A glutamate stands on a strand of the target, just past a run of three prolines and a tryptophan, offering a negative charge amid largely nonpolar neighbours. The target is a bacterial DUF3368 domain-containing protein, and the binder is a nanobody, numbered sequentially along its chain. All structures and binding effects described here are computed, not measured.

Target sequence: MIIVSDTGPLAYLVAIDIADCLPQLYGQVFIPPTVLAELRHERSPAAAWASRPPPWLEVAAPRSIPADLSLDPGEREAIALALELGAERLLMDERQGREAAQALGLKVVEHWR

Starting nanobody: QVQLQESGGGLVQAGGSLRLSCAAAGRTDSISRMGWFRQAPGKEREFVGTMFRGGGATYYADSVKGRFIISRDNAKNTVYLQMNSLKPEDTAVYYCAARTERVGYIDEYDYWGQGTQVTVSS

Predicted structure:
């Protein structure tokens, strides 16, 4: 199974020290470069973790972003990457982002608060 | 710092099967994924499929999905491509590729083998 994560869900899982469950539950985990940069921000609870990301985490940029997404850059890239990979799941907890992803046919997971 | 060597190519009849191998040597601990590409005469090189380090997850091009299976032997640093239900349009040089960089596009690979010829006769 291939999944893509946005910043919020992954930062939360890191903060409660269960991020290693992701490859066990889902297999291969991807994030876009903008999400990695957000995780590395000094105010991020995941900053130390993101400075030396685990071997199971892939960082990949999408080749193109769907037009007319009125979302933050990280959300736009995460949706675009999930579409490009045919990801089985997208981890995203922000409502506007989730609705946009679902409208494009993505299966969105939001339980990780 | 990574060397890749393909083997197992050859001639096979349509509907037949063939297994390709790719042995990796050198700094193999830095490999995040290993995959397969192919190039038919007069065509651009195309992605076939890849296996990721995380959970052994695989990803395939639509043209081969359900017919080709990627597997790995971690003890030998070897990735296999099992090709089933082969068609004449699968005729190509098959290339093994490996990714060690952490950031880039999903179809970017850093290291390449020399290729092995697969010919599917009708």
């Amino acid at each position: 199974m291939i999944i893509v994560s946005d910043t919020g869900p992954l930062a939360y899982l890191v903060a409660i020290d269960i991020a290693d469950c992701l490859p066990q539950l889902y297999g291969q985990v991807f994030i876009p470069p903008t999400v990695l940069a957000e995780l590395r921000h000094e105010r991020s609870p995941a900053a130390a973790w993101a400075s030396r990301p685990p071997p199971w985490l892939e960082v990949a940029a999408p080749r193109s972003i769907p037009a007319d997404l009125s979302l933050d850059p990280g959300e736009r890239e995460a949706i675009a990457l999930a579409l490009e990979l045919g990801a089985e799941r997208l981890l995203m907890d922000e409502r506007q982002g989730r609705e946009a992803a679902q409208a494009l046919g993505l299966k969105v997971v939001e339980h990780w608060r | 710092q990574v060397q890749l060597q393909e083997s197992g190519g050859g001639l096979v009849q349509a509907g037949g099967s063939l297994r390709l191998s790719c042995a990796a040597a050198g700094r193999t601990d830095s490999i995040s994924r290993m995959g397969w590409f192919r190039q038919a005469p007069g065509k651009e090189r195309e992605f076939v499929g890849t296996m990721f380090r995380g959970g052994g997850a695989t990803y395939y091009a639509d043209s081969v999905k359900g017919r080709f299976i990627i597997s790995r032997d971690n003890a030998k640093n070897t990735v296999y491509l099992q090709m089933n239900s082969l068609k004449p349009e699968d005729t190509a040089v098959y290339y093994c590729a490996a990714r060690t960089e952490r950031v880039g596009y999903i179809d970017e690979y850093d290291y390449w083998g020399q290729g092995t010829q697969v010919t599917v006769s009708s």

That glutamate is the target's Glu58, initially met by Ser32 and Arg33 of the binder's CDR1. CDR2 lies against the target's Gln28, Phe30 and Leu85, while CDR3 follows the target chain from Pro54 to Arg63. Each mutant is made from the working design, the best so far, and compared with it.

## Positions 32 and 52

With arginine in place of Ser32 and tryptophan in place of Phe52, predicted affinity improves greatly over the starting design. Ser32 offered a hydrogen bond to the target's Glu58. Arg32 forms a salt bridge there and also hydrogen bonds to the backbone of Pro55 and Leu57. Trp52 keeps the old packing on the target's Gln28 and Phe30 and extends it to Glu58.

Nearby, the binder's Arg33 loses its own bridge to Glu58, while its Arg102 gains contact with Pro53. Both new side chains probably benefit from longer reach, though their contributions cannot be separated. This mutant becomes the working design.

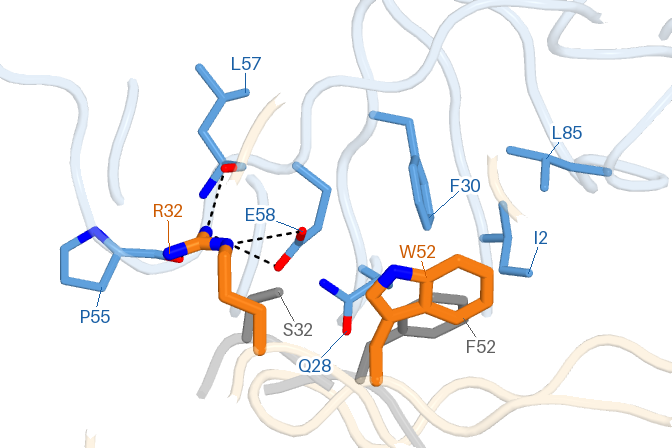
Arginine in place of Ser32 and tryptophan in place of Phe52 near the target's Phe30 and Glu58, with old side chains gray, new ones orange and target residues blue. In every panel, a dashed line is a polar contact in that particular model; the text follows the consensus of the predictions, so the two can differ.

## Positions 54, 59 and 105

Isoleucine in place of Gly54, with phenylalanine in place of both Tyr59 and Tyr105, is predicted to make binding stronger. Gly54 only grazed the target's Gln28, whereas Ile54 hydrogen bonds to it through the backbone and rests on Pro55 and Trp56. Phe59 gives up a hydrogen bond to the backbone of the target's Glu84 but still packs against Glu84 and Leu85. Phe105 covers Ala61, Pro62 and Arg63 as tyrosine did.

The new nonpolar contact at 54 is the most plausible source of the gain, although it is not tested alone. All three mutations are carried forward.

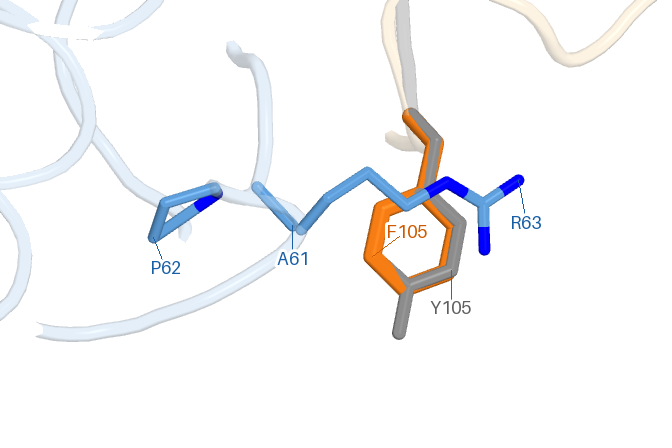
Phenylalanine in place of Tyr105, beside the target's Ala61, Pro62 and Arg63.

## Positions 32 and 103

Aspartate in place of Arg32 and serine in place of Val103 may render the binder far less potent than the working design, according to the prediction. No reliable bound arrangement emerges, so only the old contacts can guide us. Aspartate would put a negative charge where arginine paired with the target's Glu58, and serine would shrink the nonpolar surface that valine laid on Pro33 and Val59.

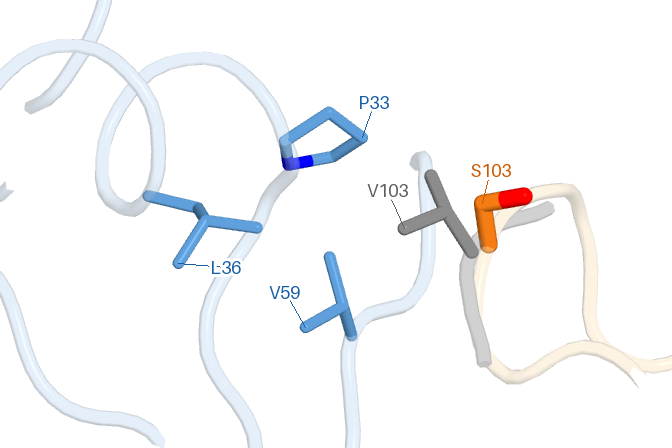
Serine in place of Val103, laid onto the earlier design's pose near the target's Pro33, Leu36 and Val59.

## Positions 54, 57 and 59

It would seem that glycine in place of Ile54, serine in place of Ala57 and tyrosine in place of Phe59 leave computed affinity lower. Tyr59 recovers its hydrogen bond to the target's Glu84 backbone, and Ser57 touches Gln28 as alanine did. Gly54, however, gives up the packing on Pro55 and Trp56 and the backbone bond to Gln28. This supports the idea that filling position 54 is worth more than a hydroxyl at 59.

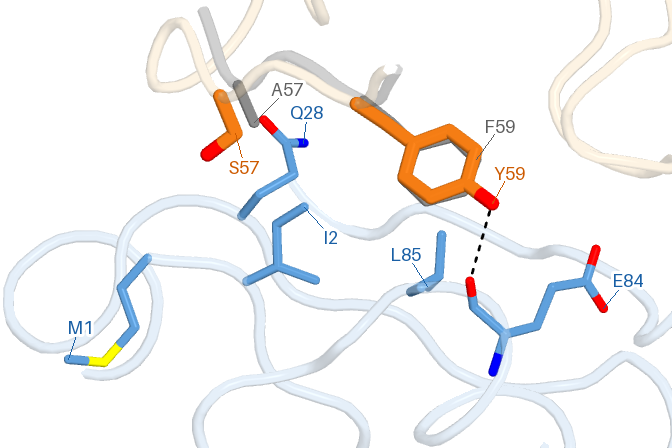
Serine in place of Ala57 and tyrosine in place of Phe59, near the target's Gln28, Glu84 and Leu85.

## Positions 57 and 103

With methionine in place of Ala57 and asparagine in place of Val103, the binder is expected to bind much more loosely. The modelled complex is too uncertain to read. Methionine may be too long for alanine's spot against the target's Gln28, and asparagine brings a polar amide to the nonpolar Pro33 and Val59.

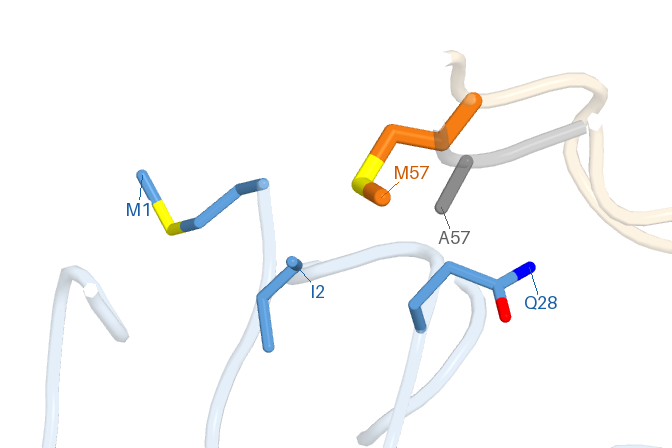
Methionine in place of Ala57, near the target's Met1, Ile2 and Gln28.

## Positions 57, 102 and 105

This mutant carries tyrosine in place of Ala57, methionine in place of Arg102 and glutamine in place of Phe105, and it is predicted to fall far short of the working design. It has no trustworthy pose. Arg102 hydrogen bonded to the target's backbone at Pro53, Pro54 and Leu57, which a methionine side chain cannot do. The mutant also adds bulk beside the target's Gln28 and removes the ring lying across Ala61 to Arg63, so the cause may be shared.

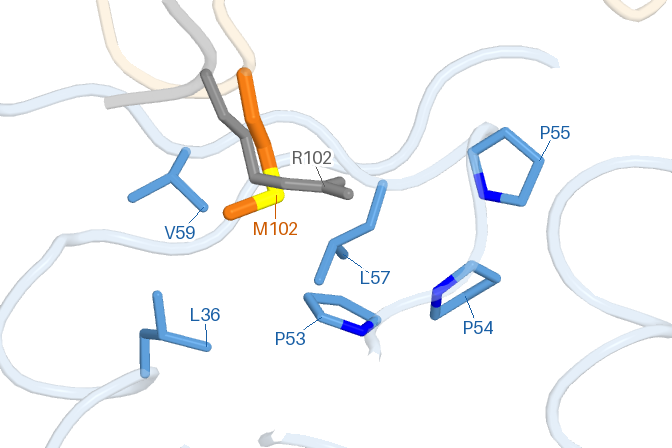
Methionine in place of Arg102, near the target's Pro53, Pro54 and Leu57.

## Positions 52, 54 and 104

In silico, affinity declines sharply with lysine in place of Trp52, tyrosine in place of Ile54 and aspartate in place of Gly104. The binder cannot be placed with any certainty. Lysine removes the broad ring from the target's Phe30, and tyrosine may fit poorly against Pro55 and Trp56. Gly104 bonded backbone to backbone with the target's Ala61, a close approach that an added side chain could obstruct.

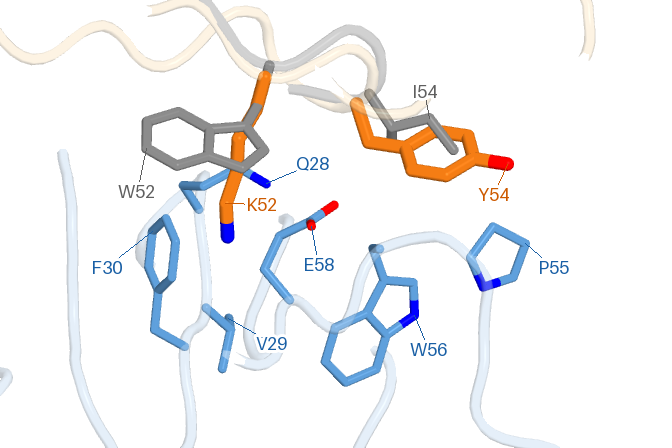
Lysine in place of Trp52 and tyrosine in place of Ile54, laid onto the earlier design's pose near the target's Phe30, Pro55 and Trp56.

## Positions 52 and 54

Leucine in place of Trp52 and valine in place of Ile54 make predicted binding much weaker. Leu52 still touches the target's Gln28, Phe30 and Glu58. Val54 keeps the backbone bond to Gln28 and the contact with Trp56 but no longer reaches Pro55, while the binder's Phe59 picks up Phe30.

These modest contact changes do not fully explain so large a drop. Smaller side chains can touch the same neighbours while burying less surface, which may be what happens here.

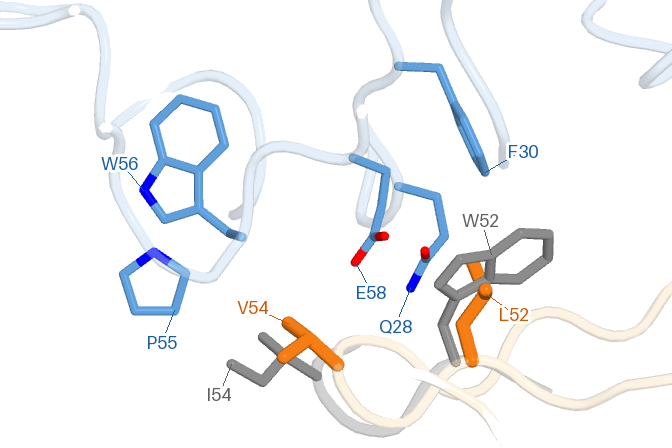
Leucine in place of Trp52 and valine in place of Ile54, near the target's Gln28, Phe30, Pro55 and Trp56.

## Positions 56, 102 and 105

Asparagine in place of Gly56, histidine in place of Arg102 and aspartate in place of Phe105 may leave the binder far less potent in the model. No dependable interface is found. Gly56 had little contact to lose, merely brushing the target's Gln28. Histidine is probably too short to reproduce arginine's bonds to the backbone around Pro54, and aspartate cannot cover Ala61 and Pro62 as a ring does.

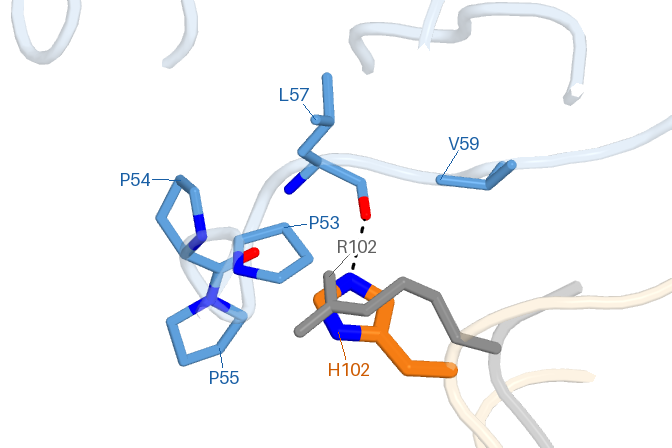
Histidine in place of Arg102, near the target's Pro53, Pro54 and Leu57.

## Positions 57, 59 and 105

Leucine in place of Ala57, with tryptophan in place of both Phe59 and Phe105, appears to leave predicted affinity much lower. The pose is unresolved. All three mutations enlarge residues that already packed on the target, at Gln28, Leu85 and the Ala61 loop respectively. Crowding is a reasonable guess, and extra hydrophobic bulk is evidently no guarantee of a gain.

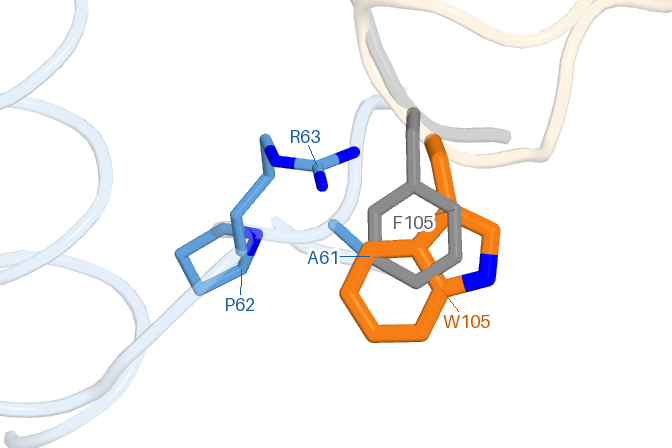
Tryptophan in place of Phe105, beside the target's Ala61, Pro62 and Arg63.

## Positions 56, 57 and 102

With leucine in place of Gly56, phenylalanine in place of Ala57 and lysine in place of Arg102, the model suggests a much looser hold. It yields no convincing complex. Lysine retains the positive charge but lacks arginine's flat, branched group for bonding to several backbone carbonyls at once. The two bulkier CDR2 residues beside the target's Gln28 could equally be responsible.

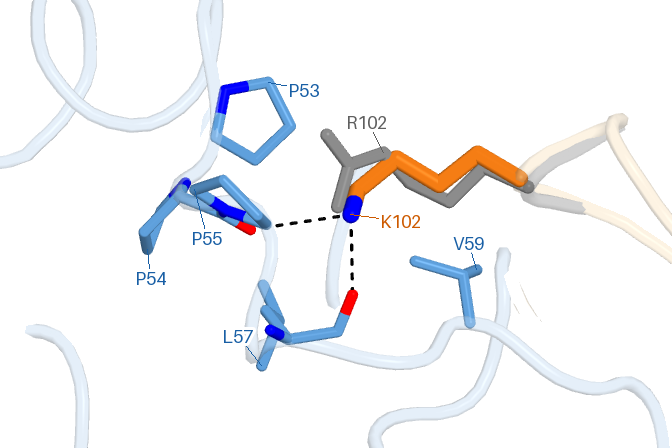
Lysine in place of Arg102, near the target's Pro53, Pro54 and Leu57.

## Positions 55 and 109

Here the binder carries serine in place of Gly55 and phenylalanine in place of Tyr109, and it outperforms the working design in predicted binding. Gly55 scarcely met the target, whereas Ser55 packs on Gly27 and Gln28 and hydrogen bonds to Gln28. Position 109 makes no lasting contact with either side chain, so serine is the likelier contributor, though an indirect effect of Phe109 remains possible.

Elsewhere, the binder's Arg33 regains its salt bridge to Glu58, Arg102 adds a backbone bond with Val59, and Phe105 lets go of Pro62. Both mutations join the working design.

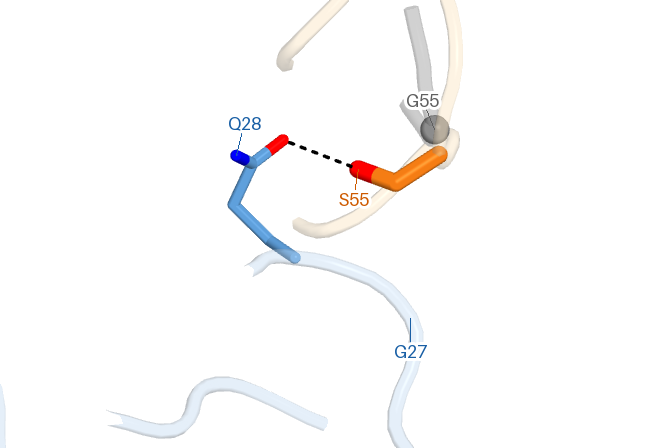
Serine in place of Gly55, beside the target's Gly27 and Gln28.

## Positions 104, 105 and 106

Computed affinity falls steeply with serine in place of Gly104, tyrosine in place of Phe105 and methionine in place of Ile106. Ser104 keeps the backbone bond with the target's Val59 but loses the one with Ala61. Met106 holds on to Leu85 while leaving Phe30 and Ala60, and Tyr105 packs as phenylalanine did.

The binder's Arg102 also loses its backbone bond with Val59, and Ile54 leaves Trp56. Together these changes suggest that CDR3 no longer sits as snugly along the target strand.

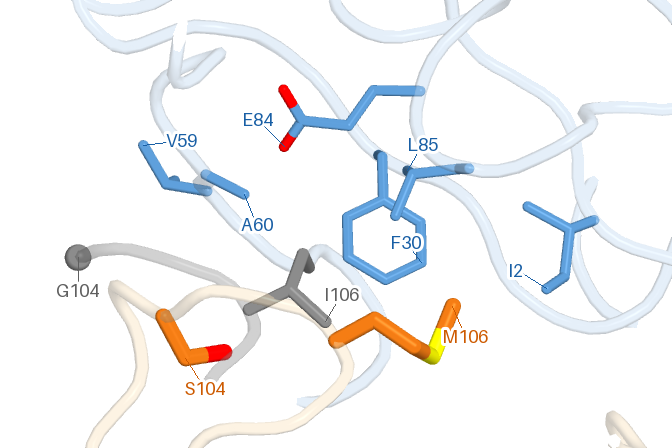
Methionine in place of Ile106 and serine in place of Gly104, near the target's Phe30, Val59, Ala60 and Leu85.

## Positions 59, 102 and 104

Aspartate in place of both Phe59 and Arg102, with alanine in place of Gly104, is expected to weaken binding greatly. The binder's position is again uncertain. One carboxylate would face the target's nonpolar Leu85, and the other would face backbone carbonyls that need hydrogen bond donors. Even alanine's methyl group might disturb the backbone pairing with Val59 and Ala61.

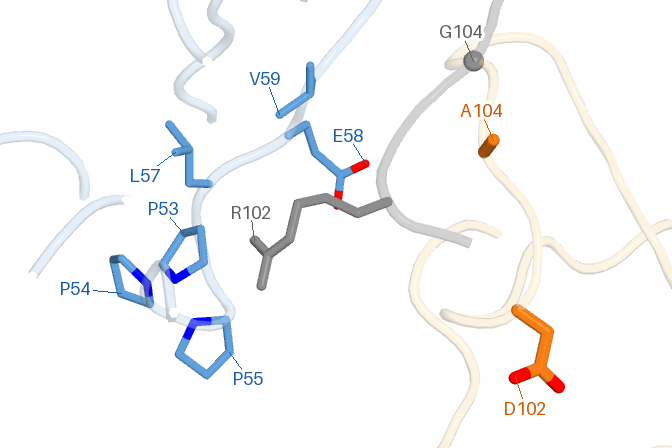
Aspartate in place of Arg102 and alanine in place of Gly104, laid onto the earlier design's pose near the target's Pro53, Leu57 and Val59.

## Positions 102 and 103

Glutamate in place of Arg102 and alanine in place of Val103 are predicted to render the binder far less potent. Glu102 finds a salt bridge with the target's Arg40 but abandons arginine's contacts with Pro53, Pro54, Leu57 and Val59. Ala103 still touches Val59, with a smaller side chain.

The binder's Arg32 and Gly104 also lose bonds to the backbone of Pro55 and Val59 respectively, although Phe105 regains Pro62. A new charge pair seems poor compensation for this network.

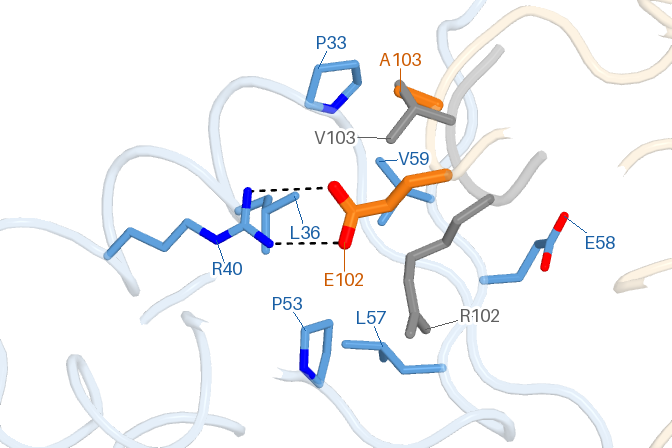
Glutamate in place of Arg102 and alanine in place of Val103, near the target's Arg40, Pro53, Leu57 and Val59.

## Positions 103 and 105

It would seem that tyrosine in place of Val103 and aspartate in place of Phe105 leave modelled affinity far lower. Tyr103 reaches the target's Leu36 as well as Val59, and Asp105 trades packing on Ala61 and Arg63 for a salt bridge to Arg63.

Around them, the binder's Gly104 loses its bond with Ala61 and Ile106 leaves Phe30. Trp52 and Phe59 gain contact with the target's Ile2, but Phe59 leaves Leu85. The binder appears to shift, giving up more than it gains.

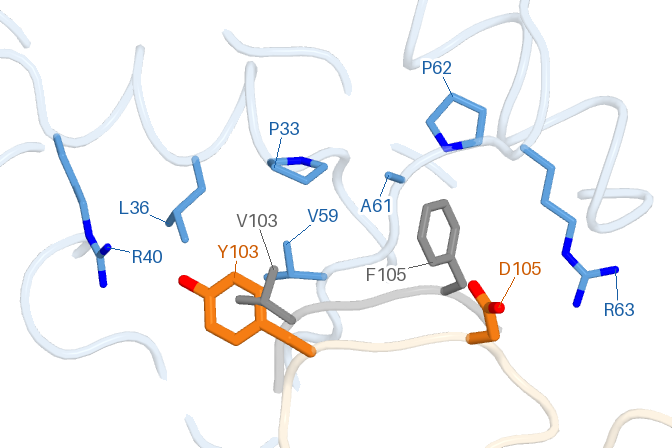
Tyrosine in place of Val103 and aspartate in place of Phe105, near the target's Leu36, Val59, Ala61 and Arg63.

## What the predictions favor

The best design overall carries Arg32, Trp52, Ile54, Ser55, Phe59, Phe105 and Phe109 as its mutations. It is predicted to bind far better than the starting nanobody, with a confidently modelled interface.

Final nanobody: QVQLQESGGGLVQAGGSLRLSCAAAGRTDSIRRMGWFRQAPGKEREFVGTMWRISGATFYADSVKGRFIISRDNAKNTVYLQMNSLKPEDTAVYYCAARTERVGFIDEFDYWGQGTQVTVSS

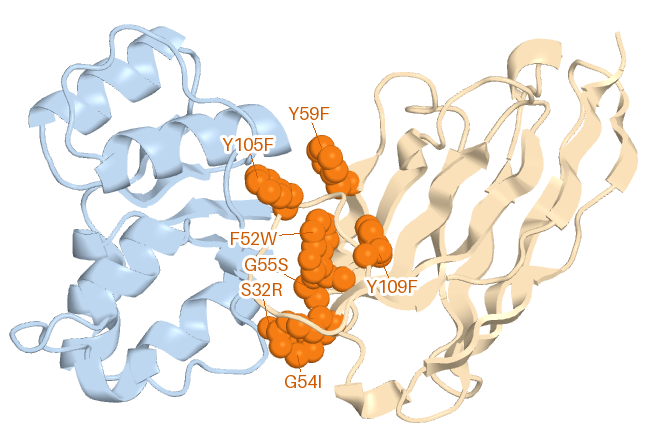
The whole final complex, with the target pale blue, the binder pale orange and side chains that differ from the start as orange spheres.

Because mutations always come in groups, preferences at single positions are inferences. In CDR1, the predictions favor arginines at 32 and 33 facing the target's Glu58. In CDR2, they favor a large aromatic at 52 over the target's Phe30, isoleucine at 54 against Pro55 and Trp56, a small hydrogen bonding residue at 55 beside Gln28, and phenylalanine at 59 on Leu85.

In CDR3, they favor arginine at 102 to bond with the backbone of the target's proline loop, valine at 103 on Val59, and glycine at 104 for close backbone pairing with Val59 and Ala61. Phenylalanine at 105 covers Ala61 and Arg63, isoleucine at 106 packs among Phe30, Ala60 and Leu85, and the unvaried Asp107 pairs with Arg63.

The changes to avoid, on these predictions, are acidic residues at 32 or 102, bulk at 57, any side chain at 104, smaller residues at 52 and 54, and new salt bridges that come at the cost of close packing and backbone hydrogen bonds.